# Fitting a minibinder to a GIY-YIG domain

The surface covered on this GIY-YIG domain-containing protein is rich in arginine and lysine. It spans a helical stretch from Arg62 to Lys74, a strand bearing Val25 and Thr26, helical Arg31 and Arg32, and loop residues Lys8 and Trp9.

Target sequence: MAAAKKPKWWVYVLRCADGTLYTGVTTDVPRRLAQHNAGTAAKYTRSRGPVEVVHTEPAKGRGPALRREAAIKKLPRADKLALVARRAA

The starting binder has 82 residues: SAREEIDRIAELGPSEEAERLLADLERRARSPELRRLVRRLRRRVRRARRRGEEEANDGIMDLFGELRDALANGETVAPPDQ

The two are predicted to dock like this:
């Protein structure tokens, strides 16, 4: 009866109210989204709320999460848009 | 590289070893701004160790991300002591 284990770490991308994207990592995407919208997470999103999650992907640990976050941040704009468009559009 | 060092420290989680390595990194930071960022990170790791709070991980990982970004944008650290 054991369910597949949930990944502990997630890399996520938010779309801000001004249309810009923010990339972060967390162990609980719903909790972190609520913190961003409450203004208690990051300075960048505090002035650009409300925000919504537009992409998530699992990561196998803190190091892999950090590396993937950095890789997403460095993507050209077109590639970032392609990444977030893969969702149930 | 310094970015690889950051990734290795982050993987340790809030631990005595991570705190020690961040203290060394703080000493080696070549700018006051980078040093301040590493100091904030070290203090948050220490707090998380003492309290065992899982929610502290989000803030810690944000700071690791900021530190990695600073290094990618040209900030540097001195090499480790021999």
């Amino acid at each position: 009866m054991a369910a597949a284990k949930k990944p502990k770490w997630w890399v996520y991308v938010l779309r801000c109210a001004d249309g810009t994207l923010y990339t972060g990592v967390t162990t609980d995407v719903p909790r972190r989204l609520a913190q961003h919208n409450a203004g208690t997470a990051a300075k960048y999103t505090r002035s650009r709320g409300p925000v919504e999650v537009v992409h998530t992907e699992p990561a196998k640990g803190r190091g892999p999460a950090l590396r993937r976050e950095a890789a997403i941040k460095k993507l050209p704009r077109a590639d970032k848009l392609a990444l977030v468009a893969r969702r149930a559009a | 590289s310094a970015r690889e060092e950051i990734d290795r420290i982050a993987e340790l989680g809030p631990s005595e070893e991570a705190e020690r390595l961040l203290a060394d990194l703080e000493r080696r930071a070549r700018s006051p701004e980078l040093r301040r960022l590493v100091r904030r990170l070290r203090r948050r790791v220490r707090r998380a160790r003492r309290r065992g709070e899982e929610e502290a991980n989000d803030g810690i990982m944000d700071l690791f991300g900021e530190l990695r970004d600073a290094l990618a944008n040209g900030e540097t650290v001195a090499p480790p002591d021999q």

All structures and effects on binding here are computational judgements, not measurements. Each round alters the template, meaning the best design so far, and is compared with it. Substitutions always name binder residues.

## The loop before helix 4 and its neighbours

Round 1. The binder's loop residue Glu54 grazes target Thr27. Does Glu54Arg favour or disfavour binding?

Result: It is predicted to disfavour binding. The arginine brushes target Arg62, and binder Glu55 gains a salt bridge to target Lys8. These contacts do not explain the decline.

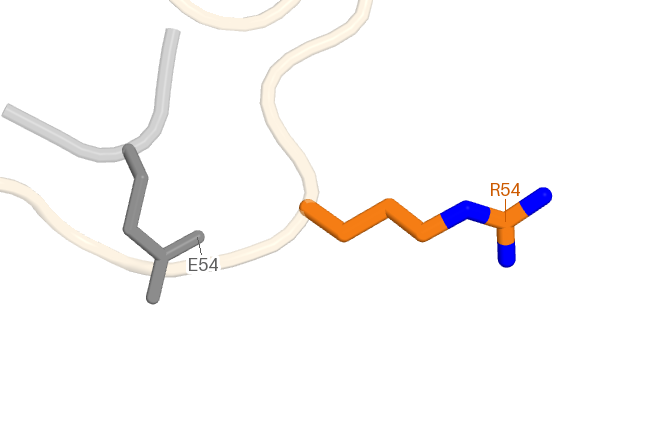
Glu54Arg, with no target residue near enough to draw; close-ups show old side chains in gray, new ones in orange and target residues in blue. Throughout, dashed lines are the polar contacts of just the one model drawn; a bond that most other predictions lack is treated as absent in the text.

Round 2. Ala10 in helix 1 lightly touches target Arg62 and Leu66. Asp58 in helix 4 hydrogen-bonds to target Thr26, rests against Arg32 and forms a salt bridge with Arg31. What happens with Ala10Glu + Asp58Gln?

Result: Predicted binding deteriorates sharply, and no reliable complex emerges. Glutamine cannot form a salt bridge and glutamate may crowd position 10; either could be responsible.

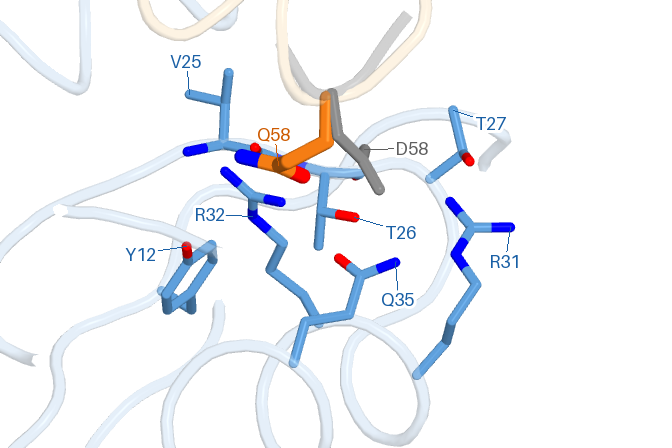
Asp58Gln beside target Thr26, Arg31 and Arg32.

Round 3. Ala56 in the loop has no consistent target contact. Is Ala56Leu deleterious?

Result: No, it is predicted to be advantageous, and it enters the template. Leucine lies against target Arg62, probably covering the nonpolar stem of that side chain. The binder's backbone at Ala10 and Glu11 also gains hydrogen bonds to that arginine, and its Glu55 now rests on target Trp9.

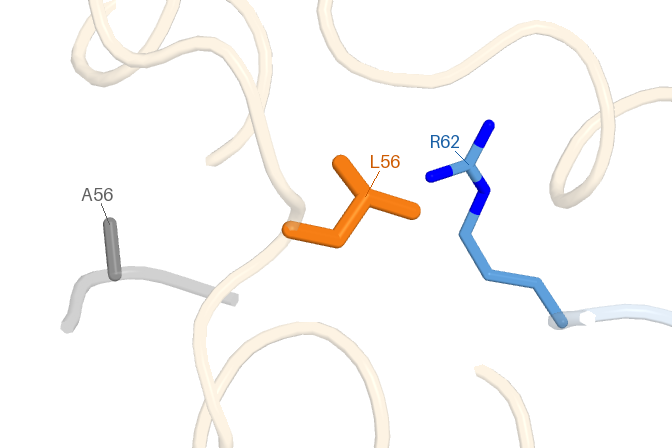
Ala56Leu beside target Arg62.

## Where helices 1 and 4 meet the target helix

Round 4. Glu11 contacts target Arg62 and hydrogen-bonds to the backbone of Gly63, while binder Arg68 lies across target Leu66, Arg67 and Ala70. Does Glu11Gln + Arg68Met leave binding better or worse?

Result: Worse, by prediction. Gln11 keeps only its backbone bond to target Arg62, and Met68 finds no stable partner. Both positions lose contact, so neither can be blamed alone.

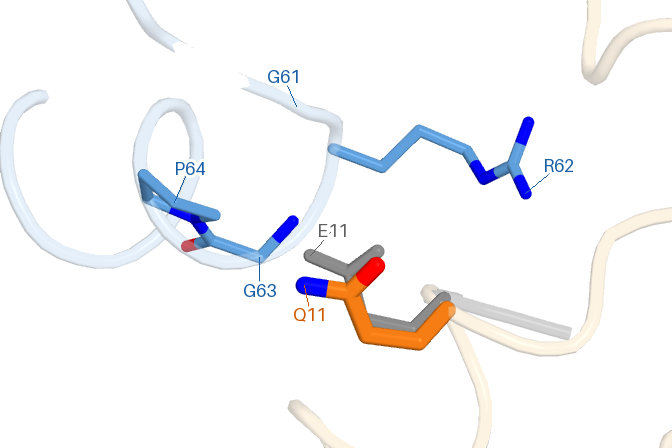
Glu11Gln near target Arg62, Gly63 and Pro64.

Round 5. Binder Leu21 and Asn57 make no lasting target contact, while Phe64 sits on target Leu66. What is the net effect of Leu21Arg + Asn57Ser + Phe64Leu?

Result: A net gain in predicted binding, so all three join the template. Leu64 still meets target Leu66, Arg21 and Ser57 stay out of contact, and packing on target Arg62 passes from binder Glu11 to Ala10. The helices may settle slightly differently, but no substitution can be singled out.

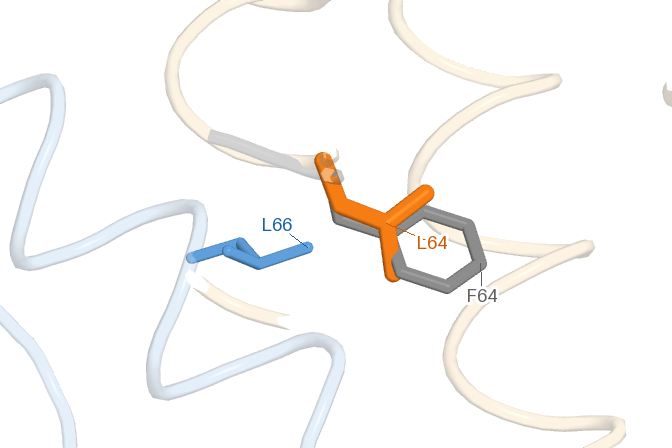
Phe64Leu against target Leu66.

## The patch around target Trp9

Round 6. Ile6 skims target Leu66. Glu55 forms salt bridges with target Lys8 and Arg62 and a hydrogen bond with Trp9. How does Ile6Leu + Glu55Lys affect recognition of the target?

Result: Predicted recognition suffers greatly, with no dependable binding pose. Lysine between two positive residues would probably turn attraction into repulsion, although Ile6Leu may contribute.

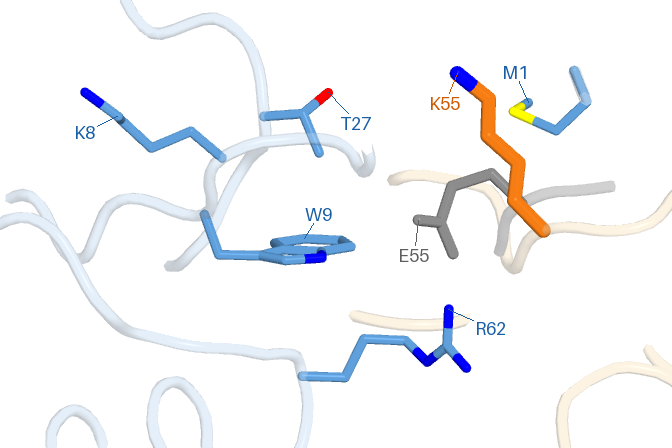
Glu55Lys among target Lys8, Trp9 and Arg62.

Round 7. Asp7 pairs with target Arg67, Glu55 with target Lys8 and Arg62, and Met61 nestles among target Trp9, Val25, Arg62 and Leu66. Does Asp7Ile + Glu55Leu + Met61Phe favour binding?

Result: It strongly disfavours predicted binding, and the binder cannot be placed with confidence. Hydrocarbon side chains cannot replace the salt bridges, and a rigid ring may fit poorly where methionine can bend.

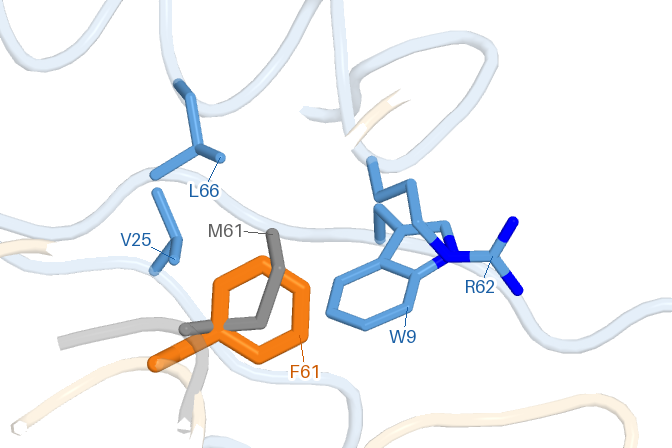
Met61Phe among target Trp9, Val25, Arg62 and Leu66.

Round 8. Glu55 and Met61 both touch target Trp9 and Arg62. What happens with Glu55Arg + Met61Trp?

Result: Binding is expected to deteriorate severely, and the pose becomes uncertain. Charge reversal, an oversized ring in the pocket, or both could account for this.

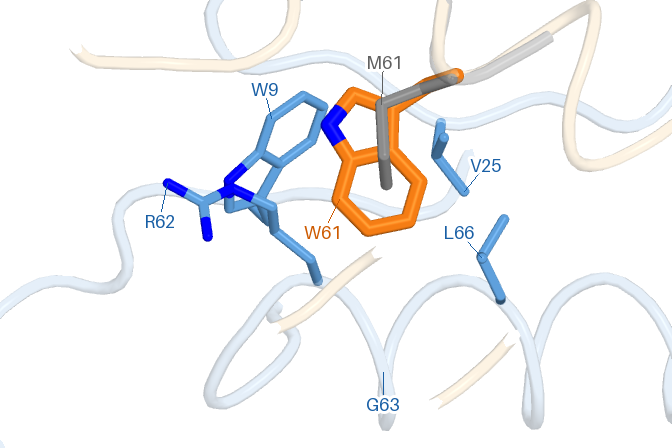
Met61Trp beside target Trp9, Val25, Arg62 and Leu66.

Round 9. Ala10 rests on target Arg62, Glu55 bridges target Lys8 and Arg62, and binder Asp62 pairs with target Arg32 while lying near the like-charged Glu69. Is Ala10Val + Glu55Gln + Asp62Ala deleterious?

Result: Yes, highly so in the prediction, which yields no trustworthy complex. Glutamine keeps roughly the shape of glutamate, hinting that charge matters, but the second lost acid and the bulkier valine cloud that inference.

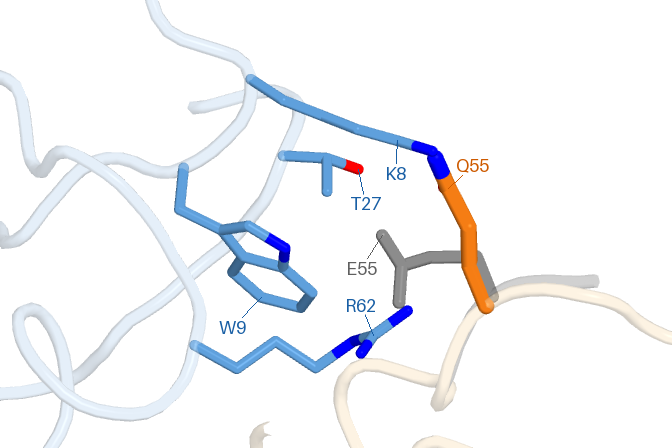
Glu55Gln near target Lys8, Trp9 and Arg62.

## Around target Arg62

Round 10. Glu11 hydrogen-bonds to target Arg62 and Gly63, while Glu54 only grazes that arginine. Is binding better or worse with Glu11Gln + Glu54Met?

Result: Predicted binding is worse. Met54 has no regular contact, and binder Arg68 shifts toward target Glu69 and Lys73. As in round 4, Gln11 loses target Gly63, suggesting that a carboxylate suits this stretch of backbone better than an amide.

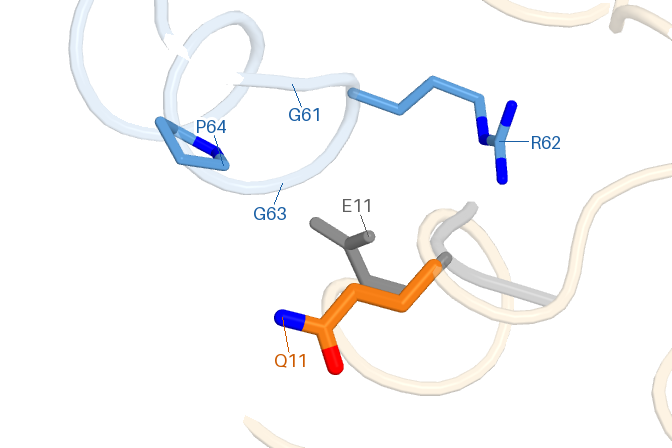
Glu11Gln beside target Gly61, Arg62 and Gly63.

Round 11. Ala10 lies against target Arg62, Glu54 brushes it, and Arg68 covers target Arg67 and Ala70. What is the net effect of Ala10Glu + Glu54Arg + Arg68Ile?

Result: A large net loss in computed binding, without a credible pose. Position 10 may lack room for glutamate, and branched isoleucine may lack the reach of arginine.

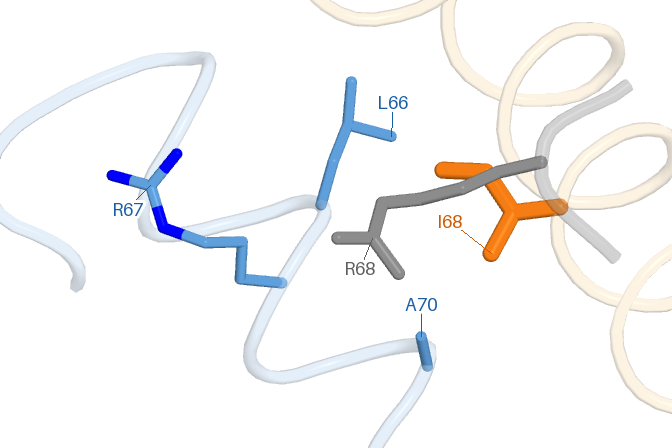
Arg68Ile facing target Leu66, Arg67 and Ala70.

Round 12. Glu55 engages target Lys8, Trp9 and Arg62, and Leu56 leans on the same arginine. How does Glu55Arg + Leu56Ile affect recognition?

Result: Modelled recognition suffers badly. Ile56 touches target Trp9 and Arg62, but Arg55 merely skims target Pro7. The vanished salt bridges and hydrogen bond at position 55 are the likeliest cause.

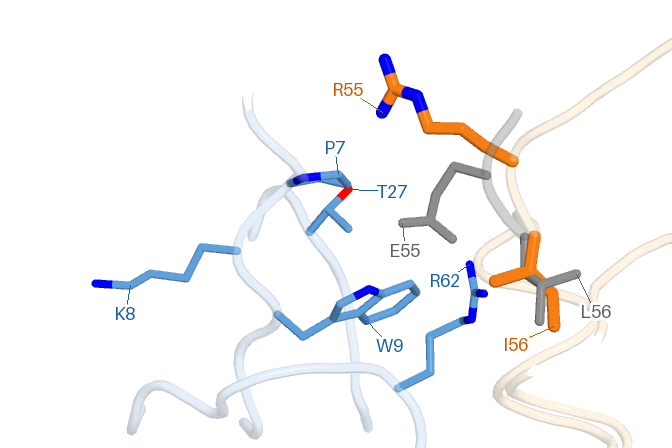
Glu55Arg + Leu56Ile near target Pro7, Lys8, Trp9 and Arg62.

Round 13. Arg3, near target Lys74 in the starting design, now has no persistent contact, and Glu54 just reaches target Arg62. Does Arg3Ala + Glu54Arg favour or disfavour binding?

Result: The pair is predicted to favour binding and is carried into the template. Neither new residue holds a target contact, so the reason is unclear. Removing Arg3 might ease long-range repulsion, but Glu54Arg alone was tested only on an earlier template, so the credit cannot be assigned.

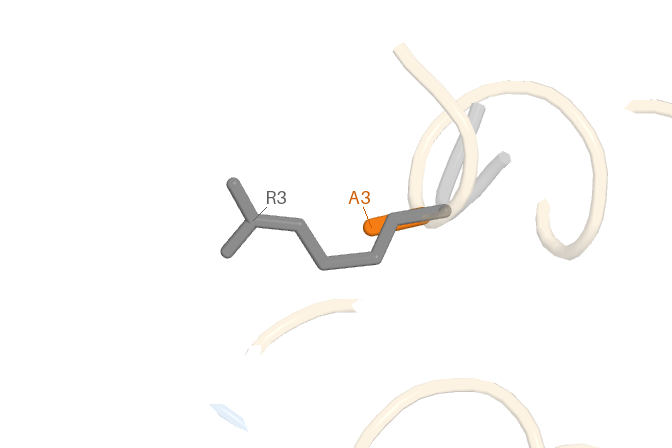
Arg3Ala, with no target residue close enough to show.

## Helix 4, its neighbours and the tail

Round 14. Glu11 touches target Arg62 and Gly63, and binder Asp69 forms a salt bridge with target Lys73. What happens with Glu11Arg + Asp69Phe?

Result: Predicted binding falls steeply. Arg11 keeps the backbone bond but loses target Gly63, Phe69 scarcely reaches target Lys73, and binder Arg68 leaves target Ala70. Giving up two acids against so positive a surface is probably costly.

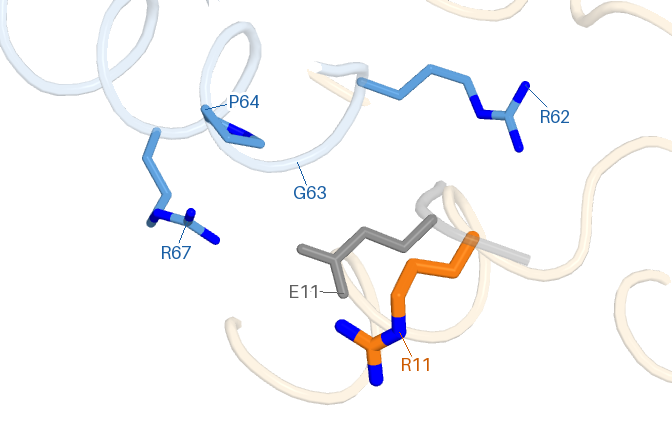
Glu11Arg near target Arg62, Gly63 and Arg67.

Round 15. Asp58 engages target Thr26, Arg31 and Arg32, while Arg68 spans target Leu66, Arg67 and Ala70. Is Asp58Phe + Arg68Val deleterious?

Result: Yes, it is predicted to be very damaging, and no convincing pose remains. Phenylalanine offers neither the charge nor the hydrogen bonding of aspartate, and valine may be too short to cover the target helix.

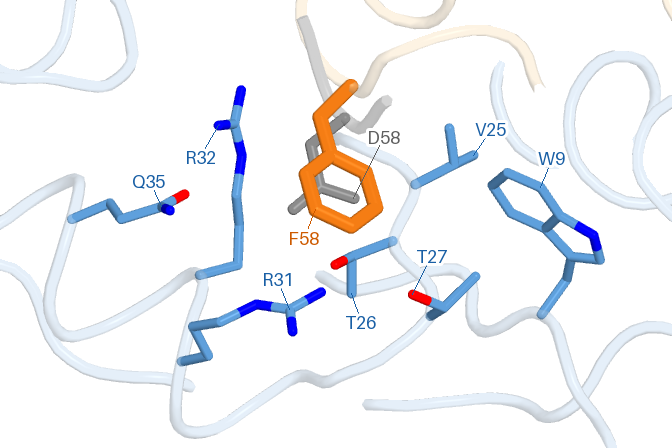
Asp58Phe among target Thr26, Arg31 and Arg32.

Round 16. Gln82, at the binder's tip, has no sustained target contact. Does Gln82Ala leave binding better or worse?

Result: Neither; predicted binding looks about equal, and the template is unchanged. Alanine also stays clear of the target, which probably explains the indifference.

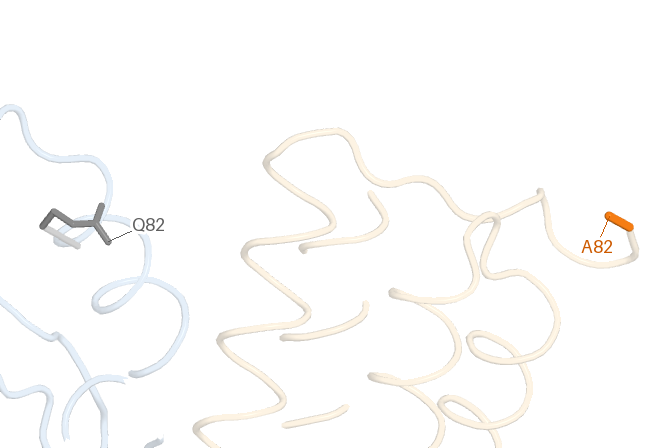
Gln82Ala, with no target residue within drawing range.

Round 17. Leu56 rests on target Arg62, Met61 sits among target Trp9, Val25, Arg62 and Leu66, and Pro80 has no fixed partner. What is the net effect of Leu56Tyr + Met61Leu + Pro80Ile?

Result: A heavy loss in predicted binding, with the binder's placement in doubt. Tyrosine may crowd the arginine, or branched leucine may fit the pocket less well than methionine.

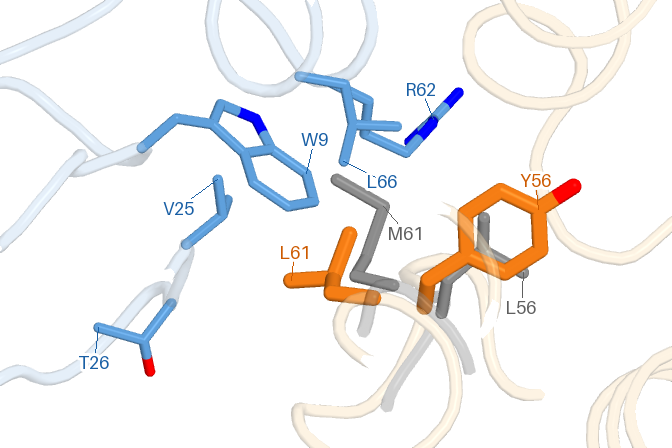
Met61Leu + Leu56Tyr near target Trp9, Val25, Arg62 and Leu66.

Round 18. Asp7 pairs with target Arg67, Glu55 holds target Lys8, Trp9 and Arg62, and Asp81 has no steady partner. How does Asp7Gln + Glu55Val + Asp81Tyr affect recognition?

Result: Predicted recognition drops greatly. Gln7 trades its salt bridge for a hydrogen bond to target Arg67 and touches Gly63, Val55 only brushes target Arg62, and Tyr81 stays out of contact. Binder Asp58 and Arg68 also lose some packing. The missing charge pairs probably loosen the wider interface.

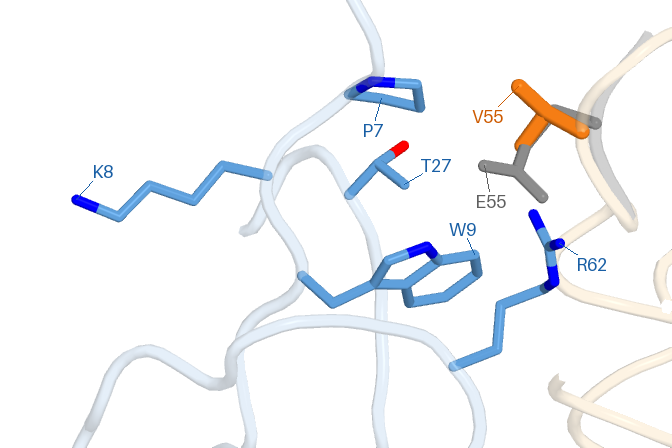
Glu55Val near target Lys8, Trp9 and Arg62.

## What this target wants

The best design is the template from round 13, carrying Arg3Ala + Leu21Arg + Glu54Arg + Ala56Leu + Asn57Ser + Phe64Leu. It is predicted to bind far better than the start, with a confidently modelled interface.

Final sequence: SAAEEIDRIAELGPSEEAERRLADLERRARSPELRRLVRRLRRRVRRARRRGERELSDGIMDLLGELRDALANGETVAPPDQ

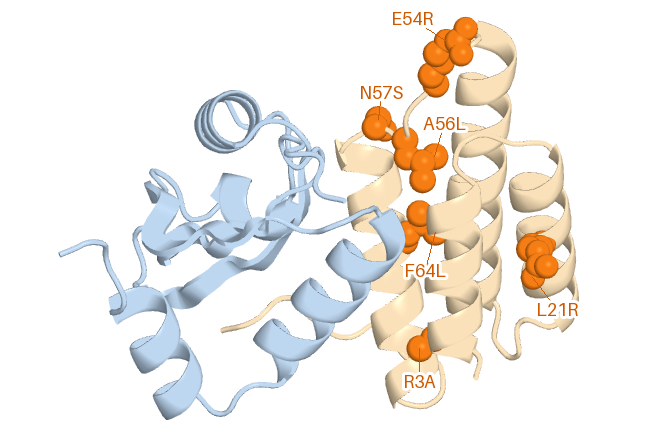
The final complex, with the target pale blue, the binder pale orange and side chains that differ from the start as orange spheres.

The predictions favour acids facing the target's positive groups: binder Glu55 against target Lys8 and Arg62, Asp58 against Arg31, Asp7 against Arg67, Asp62 against Arg32, and Asp69 against Lys73. Binder Glu11 suits the spot beside target Gly63.

Among these charges, they favour flexible Met61 in the pocket formed by target Trp9, Val25, Arg62 and Leu66. Small Ala10 and aliphatic Leu56 fit against target Arg62, and long Arg68 lies across the target helix. Of these preferences, only Leu56 was tested alone; the rest are inferred from contacts and combined substitutions.

The predictions argue against neutralising or reversing those acids, above all Glu55, and against enlarging Ala10, shortening Arg68, or putting rings or branches at position 61.